# Reading a Minibinder's Interface with UreE

An arginine projects from a strand of the urease accessory protein UreE, offering a partner a positive charge, a long side chain to pack against and a backbone to pair with. Here that partner is a 92-residue minibinder. None of these binders has been made or tested; their structures and binding outcomes are all computed.

Target sequence: MIIEKILGNLHQQPDAYASHHKEKVVLPSTLLVKRIQRVTTDHGKELGIRLPAGTGDLRDGDILAIDQHNIIVVSVLPTDVLVIKARTIHEMGVVAHSLGNRHLQAQFFDGSSEYGAEVMVCQYDHTVEDYLKSVGVPYDRQERVMPVPFRHAEHSH

Starting binder: GRRIYLNQSDEPDEEGYYPVYFFYDPKASEEDKELFRRVAREVIREVESSEELKKNIKVRYLKYPKREDLVLFAKDRELQERFFRKIERLLR

Co-folded model of the target and the binder:
Amino acid sequence: MIIEKILGNLHQQPDAYASHHKEKVVLPSTLLVKRIQRVTTDHGKELGIRLPAGTGDLRDGDILAIDQHNIIVVSVLPTDVLVIKARTIHEMGVVAHSLGNRHLQAQFFDGSSEYGAEVMVCQYDHTVEDYLKSVGVPYDRQERVMPVPFRHAEHSH
Amino acid sequence: GRRIYLNQSDEPDEEGYYPVYFFYDPKASEEDKELFRRVAREVIREVESSEELKKNIKVRYLKYPKREDLVLFAKDRELQERFFRKIERLLR
Repeated sequence: MIIEKILGNLHQQPDAYASHHKEKVVLPSTLLVKRIQRVTTDHGKELGIRLPAGTGDLRDGDILAIDQHNIIVVSVLPTDVLVIKARTIHEMGVVAHSLGNRHLQAQFFDGSSEYGAEVMVCQYDHTVEDYLKSVGVPYDRQERVMPVPFRHAEHSH
Repeated sequence: GRRIYLNQSDEPDEEGYYPVYFFYDPKASEEDKELFRRVAREVIREVESSEELKKNIKVRYLKYPKREDLVLFAKDRELQERFFRKIERLLR
């Protein structure tokens, strides 16, 4: 089976397929940018994804196939993250600079986001957690499906 | 199912490498997570056993608190397919 377009997104129509079984294409966030790939569902079914150039990244809840009793949807694995809740601009500046010197990738969100606050989010690393404890900056460890995947340091970039 | 996944892309990356993605869902059983680790170790051992393979396959093993990914970047489609099929056989 070859998938050449996204049929919709379950999060934009949460009740539309309530009676359908949800067969999942489980993907880590790093694979969301791959518009051409061969994947296997949680039922062991092989699919080819071949989206046209200019199609945006895959997203959690993207619907790949629909039949009478079943839909096939993208299910993105959550990322284990540190949500850094610095209390002042000075605190955020110090933390962001220190962690940036380690070449850590980070995403920043404000109060309009799902975090409801000014935060810096990075992948979990025990040395980062130790640093945050040592400087006394508030943080929380969470599992989050990130809106943009963290880019790993790869030789292919 | 076993919640162990094996994906690949027919499209090369910007450096011309063809990826094989081997990973599991954190909800996999501990027995199946250990199967993943045994297969991953065997694949890494094979690549590291040969200077020719080390020149033509990049190996990236990523460990997160609740899951692990193995990514192979093969220089050509023949090597990509060889290792994709090797992982499939080891999972049986």

The binder's first strand runs alongside that arginine, UreE Arg38, while binder Tyr21, Phe23 and Arg67 rest on UreE Leu31, Pro28 and Leu77. Each trial mutates the template, meaning the best design so far, and is compared with it. Residues belong to the binder unless marked as UreE's or the target's.

## Trial 1: p.Asp13Thr + p.Tyr21Val + p.Arg60Gln

Does p.Asp13Thr + p.Tyr21Val + p.Arg60Gln help or hurt?

Prediction: Hurts. Thr13 reaches UreE Glu154, which position 60 stops brushing, and Lys66 loses its salt bridge to UreE Glu143. Val21 still meets target Leu31, but may cover it less well than an aromatic ring. The template stays.

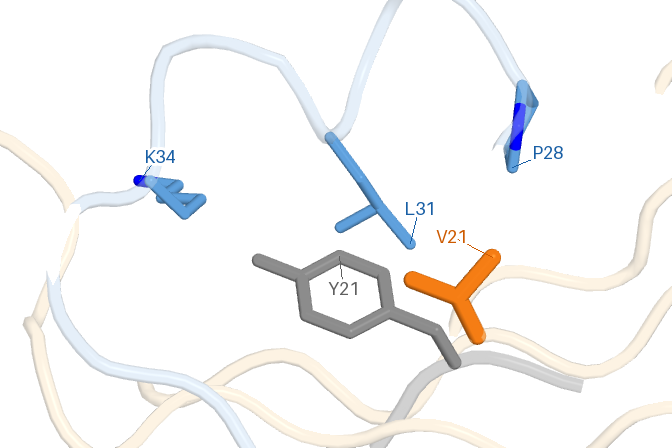
The p.Tyr21Val site, with the old side chain gray, the new one orange, and UreE Pro28, Leu31 and Lys34 blue. Throughout, dashed lines are the polar contacts of just the one model drawn; the text goes by what most predictions agree on, which may be fewer bonds.

## Trial 2: p.Glu11Phe + p.Tyr64Ala + p.Arg67Ile

Suppose p.Glu11Phe + p.Tyr64Ala + p.Arg67Ile is introduced. What happens to binding?

Prediction: It probably weakens greatly. In the template, Glu11 lies against UreE Ile36, Tyr64 grazes UreE Gln123, and Arg67 covers UreE Leu77. The variant cannot be placed reliably, so its contacts are unknown.

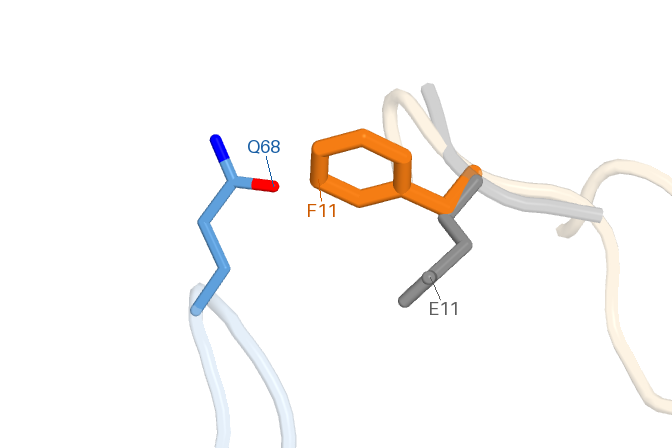
The p.Glu11Phe site with UreE Gln68, the template overlaid on the variant's pose.

## Trial 3: p.Glu15Asn + p.Tyr64Asn + p.Asp69Glu

Does p.Glu15Asn + p.Tyr64Asn + p.Asp69Glu strengthen or weaken the complex?

Prediction: Weakens it. Position 15 remains unengaged, and Asn64 loses a faint touch on UreE Gln123. The longer Glu69 skims target Pro28 and Thr30 while nearby Arg67 leaves target Leu77, possibly a poor exchange.

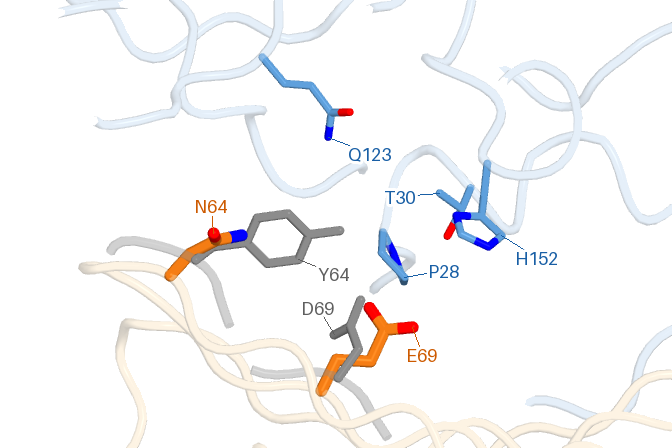
The p.Asp69Glu + p.Tyr64Asn sites with UreE Pro28, Thr30, Gln123 and His152.

## Trial 4: p.Tyr5Asn + p.Pro65Tyr

Does the p.Tyr5Asn + p.Pro65Tyr variant outperform the template?

Prediction: No, it underperforms badly. No dependable arrangement emerges. Small, polar asparagine may fail to replace Tyr5's ring against UreE Val26 and Asp42, and removing Pro65 may loosen the loop resting on UreE Asp80.

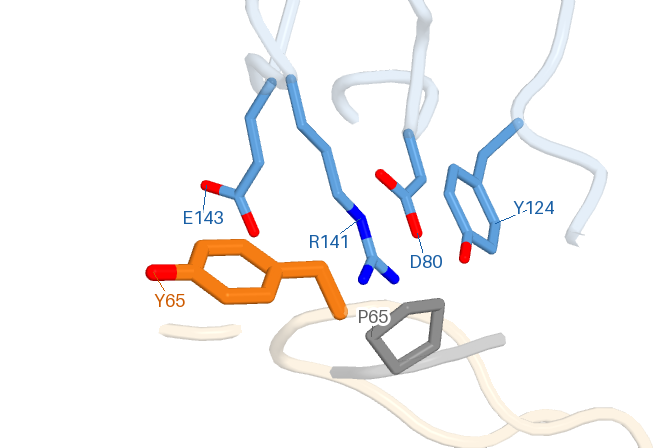
The p.Pro65Tyr site with UreE Asp80, Tyr124, Arg141 and Glu143.

## Trial 5: p.Asn7Leu + p.Pro65Gln + p.Lys66Asn

With p.Asn7Leu + p.Pro65Gln + p.Lys66Asn, would the binder hold on more firmly?

Prediction: No, far less firmly. Its placement becomes uncertain. Leucine removes a polar amide beside UreE Arg38 and Val39, glutamine replaces the proline on UreE Asp80, and Asn66 lacks the charge that pairs with UreE Glu143. Any of these could matter.

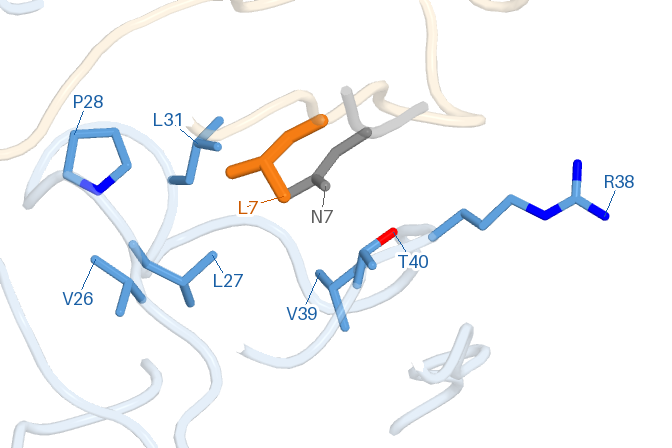
The p.Asn7Leu site with UreE Val26, Leu31, Arg38, Val39 and Thr40.

## Trial 6: p.Glu15Ser + p.Tyr21Phe

Does p.Glu15Ser + p.Tyr21Phe help or hurt?

Prediction: Neither. Position 15 still has no lasting partner. Phe21 sits on UreE Leu31 as tyrosine does, suggesting that the hydroxyl is dispensable here. The template stays.

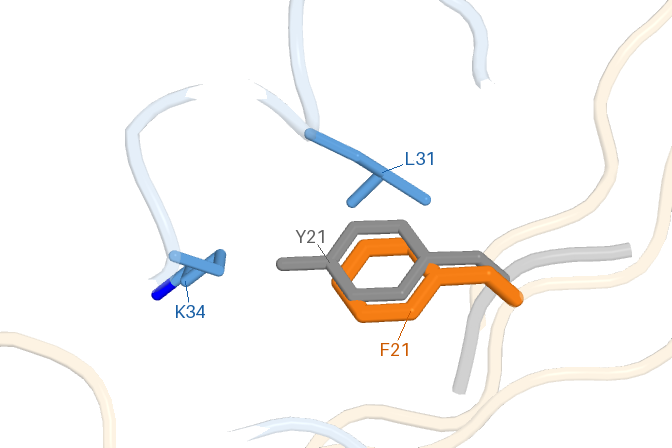
The p.Tyr21Phe site with UreE Leu31 and Lys34.

## Trial 7: p.Asn7Asp + p.Asp10Trp + p.Asp25Met

Suppose the binder carries p.Asn7Asp + p.Asp10Trp + p.Asp25Met. How does binding respond?

Prediction: It probably weakens sharply. The complex has no trustworthy geometry, leaving the cause open. Asp7 would bring a charge beside hydrophobic UreE Val39, Trp10 cannot keep the salt bridge to UreE Arg50, and Met25 replaces an aspartate touching UreE Leu77.

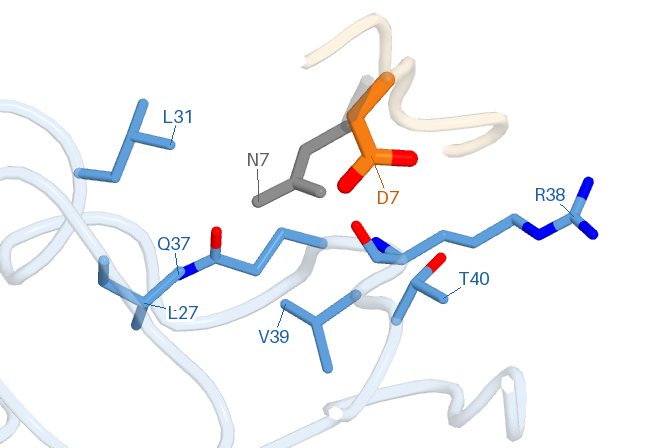
The p.Asn7Asp site with UreE Leu31, Arg38, Val39 and Thr40.

## Trial 8: p.Glu15Lys + p.Arg60Leu

Does p.Glu15Lys + p.Arg60Leu strengthen or weaken the complex?

Prediction: Does neither. Lys15 gains a hydrogen bond to the backbone of UreE's terminal His157, and position 60 grazes target Ala153 instead of Glu154. These tail contacts may be worth little, or may be offset as Lys66 loses its salt bridge. Neither mutation is kept.

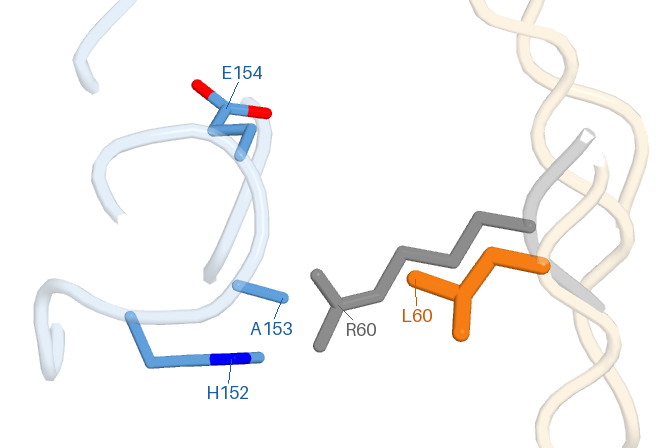
The p.Arg60Leu site with UreE His152, Ala153 and Glu154.

## Trial 9: p.Ser9Leu + p.Arg60Tyr

Does the p.Ser9Leu + p.Arg60Tyr variant outperform the template?

Prediction: No, it underperforms. Leu9 gains packing against UreE Leu31, Lys34 and Gln37, and Tyr60 meets UreE His157. However, Ser9's hydrogen bond to the target Ile36 backbone disappears, and the added packing may not repay that loss.

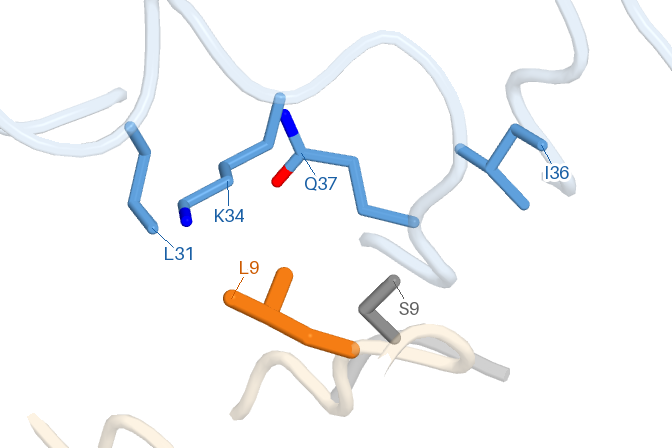
The p.Ser9Leu site with UreE Leu31, Lys34, Ile36 and Gln37.

## Trial 10: p.Gly1Ser + p.Gln8Met

Given p.Gly1Ser + p.Gln8Met, would the binder grip UreE more firmly?

Prediction: Yes, more firmly. Ser1 hydrogen-bonds to the backbone of UreE Asp42, which glycine only brushes. Met8 preserves backbone pairing and packing with UreE Arg38, and may suit that arginine's hydrocarbon stem better than glutamine does. Asp10 also gains a salt bridge to it. The two mutations share the credit and enter the template.

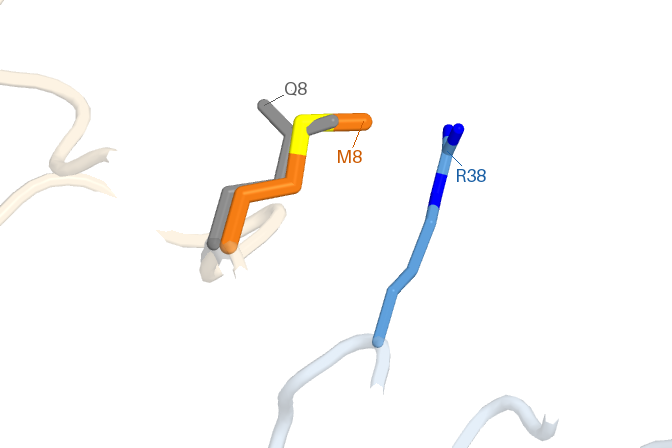
The p.Gln8Met site with UreE Arg38.

## Trial 11: p.Tyr5Phe + p.Asp10Glu + p.Phe84Trp

Does p.Tyr5Phe + p.Asp10Glu + p.Phe84Trp help or hurt?

Prediction: Helps. Where Phe84 scarcely reaches UreE Glu46, the larger Trp84 spreads across target Arg38, Thr40 and Glu46. Glu10 keeps the salt bridges to UreE Arg38 and Arg50 and adds backbone pairing with UreE Ile36, perhaps thanks to its extra reach. Phe5 touches target Asp42 as well as Val26. All three join the template, their separate contributions unresolved.

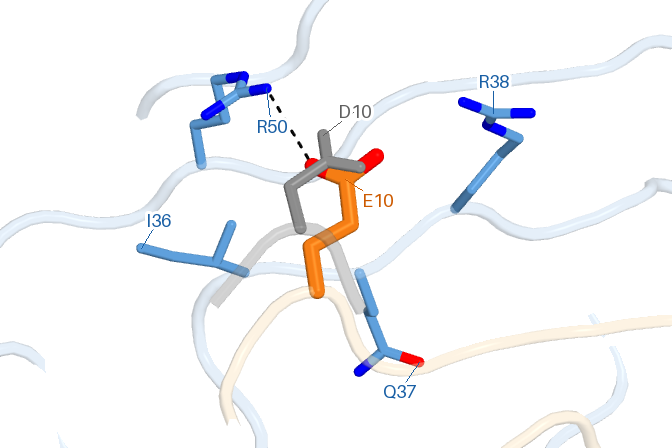
The p.Asp10Glu site with UreE Ile36, Gln37, Arg38 and Arg50.

## Trial 12: p.Lys33Val + p.Arg67His + p.Glu88Ser

Suppose p.Lys33Val + p.Arg67His + p.Glu88Ser is introduced. What happens to binding?

Prediction: Probably little change. Position 33 stays off the interface, and His67 takes over arginine's place on UreE Leu77. Ser88 removes a negative charge near UreE Glu46, but Glu10 loses its bridge to UreE Arg50, so the effects may cancel. The template stays.

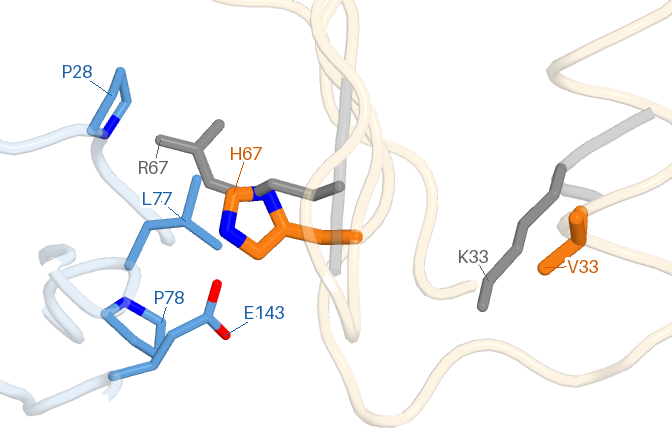
The p.Arg67His + p.Lys33Val sites with UreE Pro28, Leu77, Pro78 and Glu143.

## Trial 13: p.Phe5Tyr + p.Met8Lys + p.Lys66Tyr

Does p.Phe5Tyr + p.Met8Lys + p.Lys66Tyr strengthen or weaken the complex?

Prediction: Does neither. Yet the binder docks differently: position 5 moves to UreE Ser19, position 8 abandons UreE Arg38, and position 66 leaves UreE Glu143. Repulsion between Lys8 and the arginine could encourage the move. The contacts do not explain the even result, and the variant is not kept.

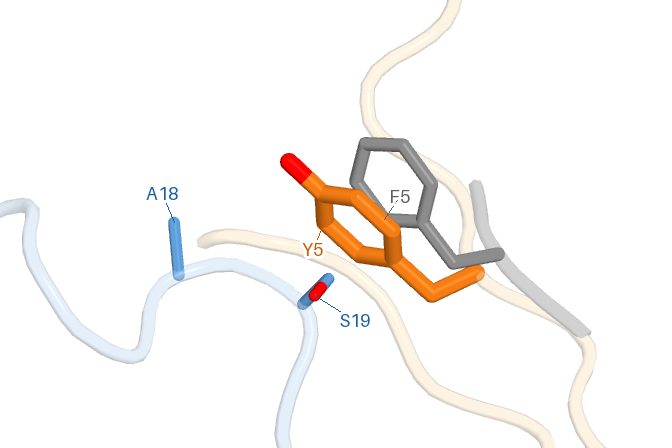
The p.Phe5Tyr site with UreE Ala18 and Ser19, the template overlaid on the variant's pose.

## Trial 14: p.Met8Gln + p.Glu10Asp

Does the p.Met8Gln + p.Glu10Asp variant outperform the template?

Prediction: No, it underperforms. Both positions revert to their starting residues and keep their backbone pairing, but the shorter Asp10 loses the salt bridges to UreE Arg38 and Arg50. This suggests that Met8, Glu10 or both contribute through their side chains.

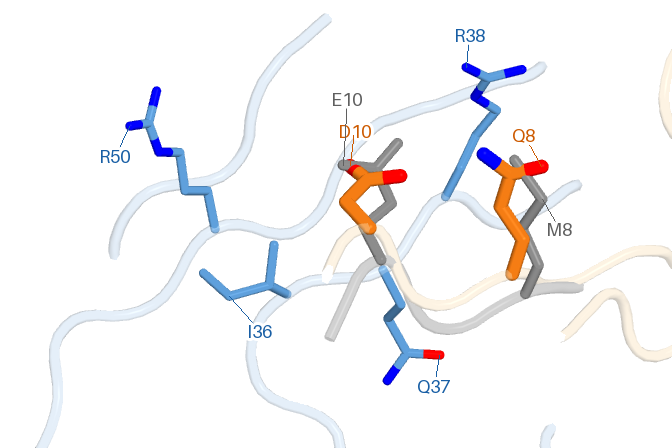
The p.Glu10Asp + p.Met8Gln sites with UreE Ile36, Gln37, Arg38 and Arg50.

## Trial 15: p.Met8Arg + p.Glu11Ser + p.Trp84Phe

With p.Met8Arg + p.Glu11Ser + p.Trp84Phe, would the binder hold on more firmly?

Prediction: No, much less firmly. The binder shifts, losing Glu11's salt bridge to UreE Arg35 and the packing of Met8 and Trp84 around UreE Arg38. Arg8 merely grazes UreE His69. A positive residue at position 8 again accompanies relocation, though the lysine variant's even result suggests that charge alone does not explain the drop.

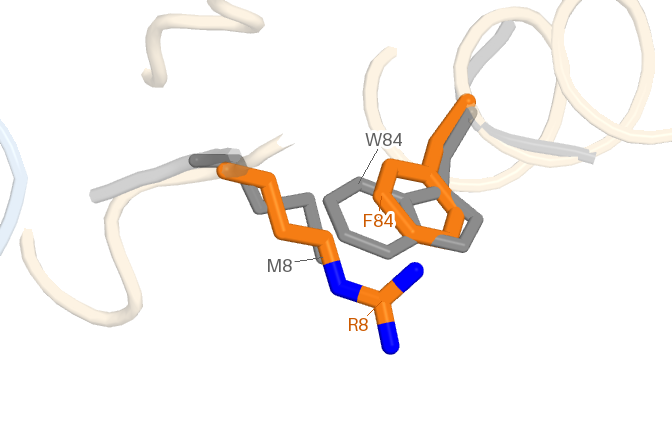
The p.Trp84Phe + p.Met8Arg sites, the template overlaid on the variant's pose, with no UreE residue near enough to draw.

## Trial 16: p.Glu11Tyr + p.Arg77Tyr + p.Glu81Tyr

Does p.Glu11Tyr + p.Arg77Tyr + p.Glu81Tyr help or hurt?

Prediction: Hurts. Tyr11 offers UreE Arg35 a hydrogen bond in place of a salt bridge, and Tyr81 gives up the bridge to UreE Arg38. Removing Arg77's like charge near that same arginine apparently cannot compensate.

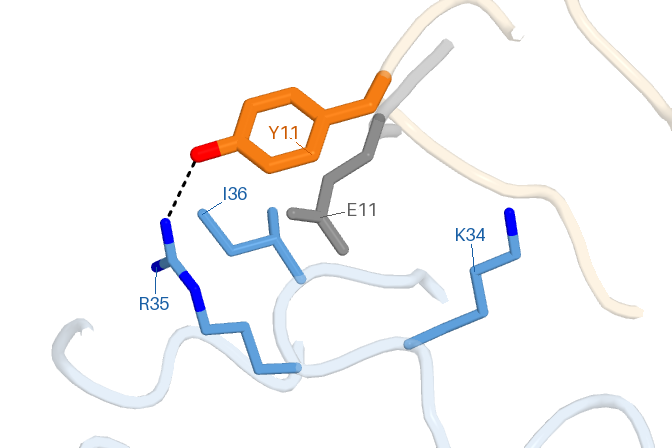
The p.Glu11Tyr site with UreE Lys34, Arg35 and Ile36.

## Trial 17: p.Arg67His + p.Asp69Ser + p.Glu88Ser

Suppose the binder carries p.Arg67His + p.Asp69Ser + p.Glu88Ser. How does binding respond?

Prediction: It likely improves slightly. His67 stays on UreE Leu77 and adds a hydrogen bond to the target Pro78 backbone. Ser69 newly brushes that leucine, and Ser88 removes the acid near UreE Glu46. Trial 12 shares His67 and Ser88 without a gain, so adding Ser69 or retaining Lys33 may make the difference. This variant becomes the template.

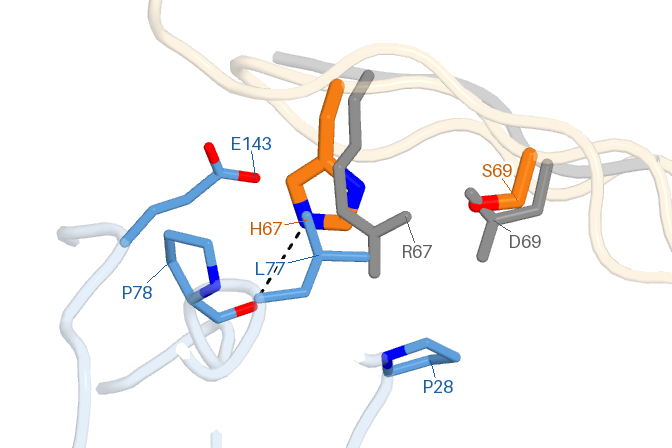
The p.Arg67His + p.Asp69Ser sites with UreE Pro28, Leu77, Pro78 and Glu143.

## Trial 18: p.Asn7His + p.His67Gly + p.Trp84Tyr

Does p.Asn7His + p.His67Gly + p.Trp84Tyr strengthen or weaken the complex?

Prediction: Weakens it greatly. His7 retains asparagine's hydrogen bonds to the backbone of UreE Val26 and Thr40, so the damage may lie elsewhere. Gly67 lets go of target Leu77 and Pro78, while Tyr84 hydrogen-bonds to target Glu46 but no longer covers target Thr40.

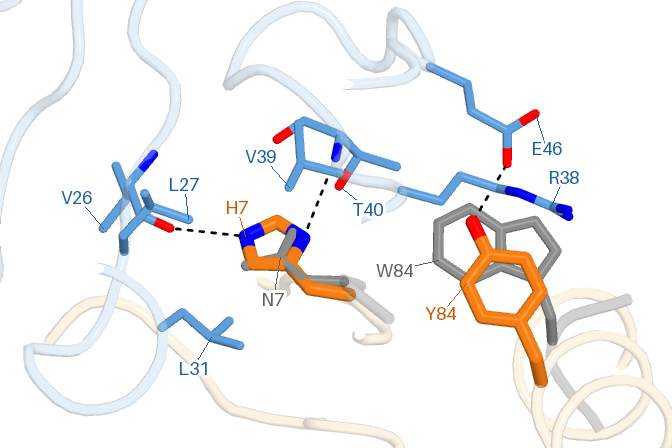
The p.Asn7His + p.Trp84Tyr sites with UreE Val26, Leu31, Arg38, Thr40 and Glu46.

## Trial 19: p.Phe5His + p.His67Glu

Does the p.Phe5His + p.His67Glu variant outperform the template?

Prediction: No, it underperforms. The smaller, more polar His5 keeps UreE Val26 but loses UreE Thr41 and Asp42. Glu67 leaves target Leu77 and Pro78 to hydrogen-bond with target Ser156 and His157, a chain end that may make a poorer anchor.

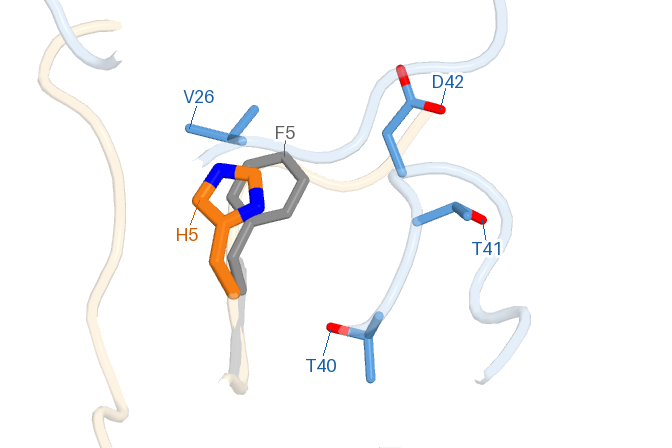
The p.Phe5His site with UreE Val26, Thr40, Thr41 and Asp42.

## What UreE wants from a binder

The best design comes from trial 17 and is predicted to bind far better than the start. It carries p.Gly1Ser + p.Tyr5Phe + p.Gln8Met + p.Asp10Glu + p.Arg67His + p.Asp69Ser + p.Phe84Trp + p.Glu88Ser.

Final binder: SRRIFLNMSEEPDEEGYYPVYFFYDPKASEEDKELFRRVAREVIREVESSEELKKNIKVRYLKYPKHESLVLFAKDRELQERFWRKISRLLR

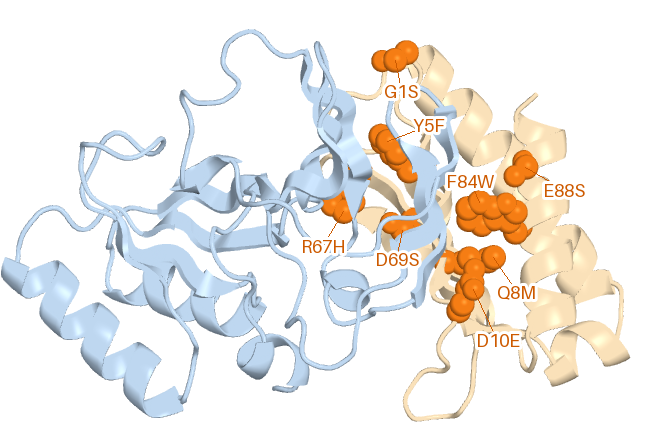
The final complex, with UreE pale blue, the binder pale orange, and side chains that differ from the start as orange spheres.

The predictions favor a binder whose backbone pairs with UreE Thr40, Arg38 and Ile36 through positions 6, 8 and 10. Around target Arg38 they favor packing and opposite charge together: Met8 and Trp84 lie against it, while Glu10 and Glu81 form salt bridges. Glu10 also reaches UreE Arg50, and Glu11 pairs with UreE Arg35.

Over UreE Val26, Pro28 and Leu31, the favored designs place phenylalanine or tyrosine at positions 5, 21 and 23. They keep Asn7 bonded to the target backbone, a small serine at position 9, and His67 against UreE Leu77 and Pro78.

The predictions argue against shrinking the rings at 5, 21 or 84, removing the acids that face UreE's arginines, or trading the grip on target Leu77 for contacts with the tail. A positive charge at position 8 appears to put the strand pairing at risk. Because every trial combines mutations, each of these single-position preferences remains an inference.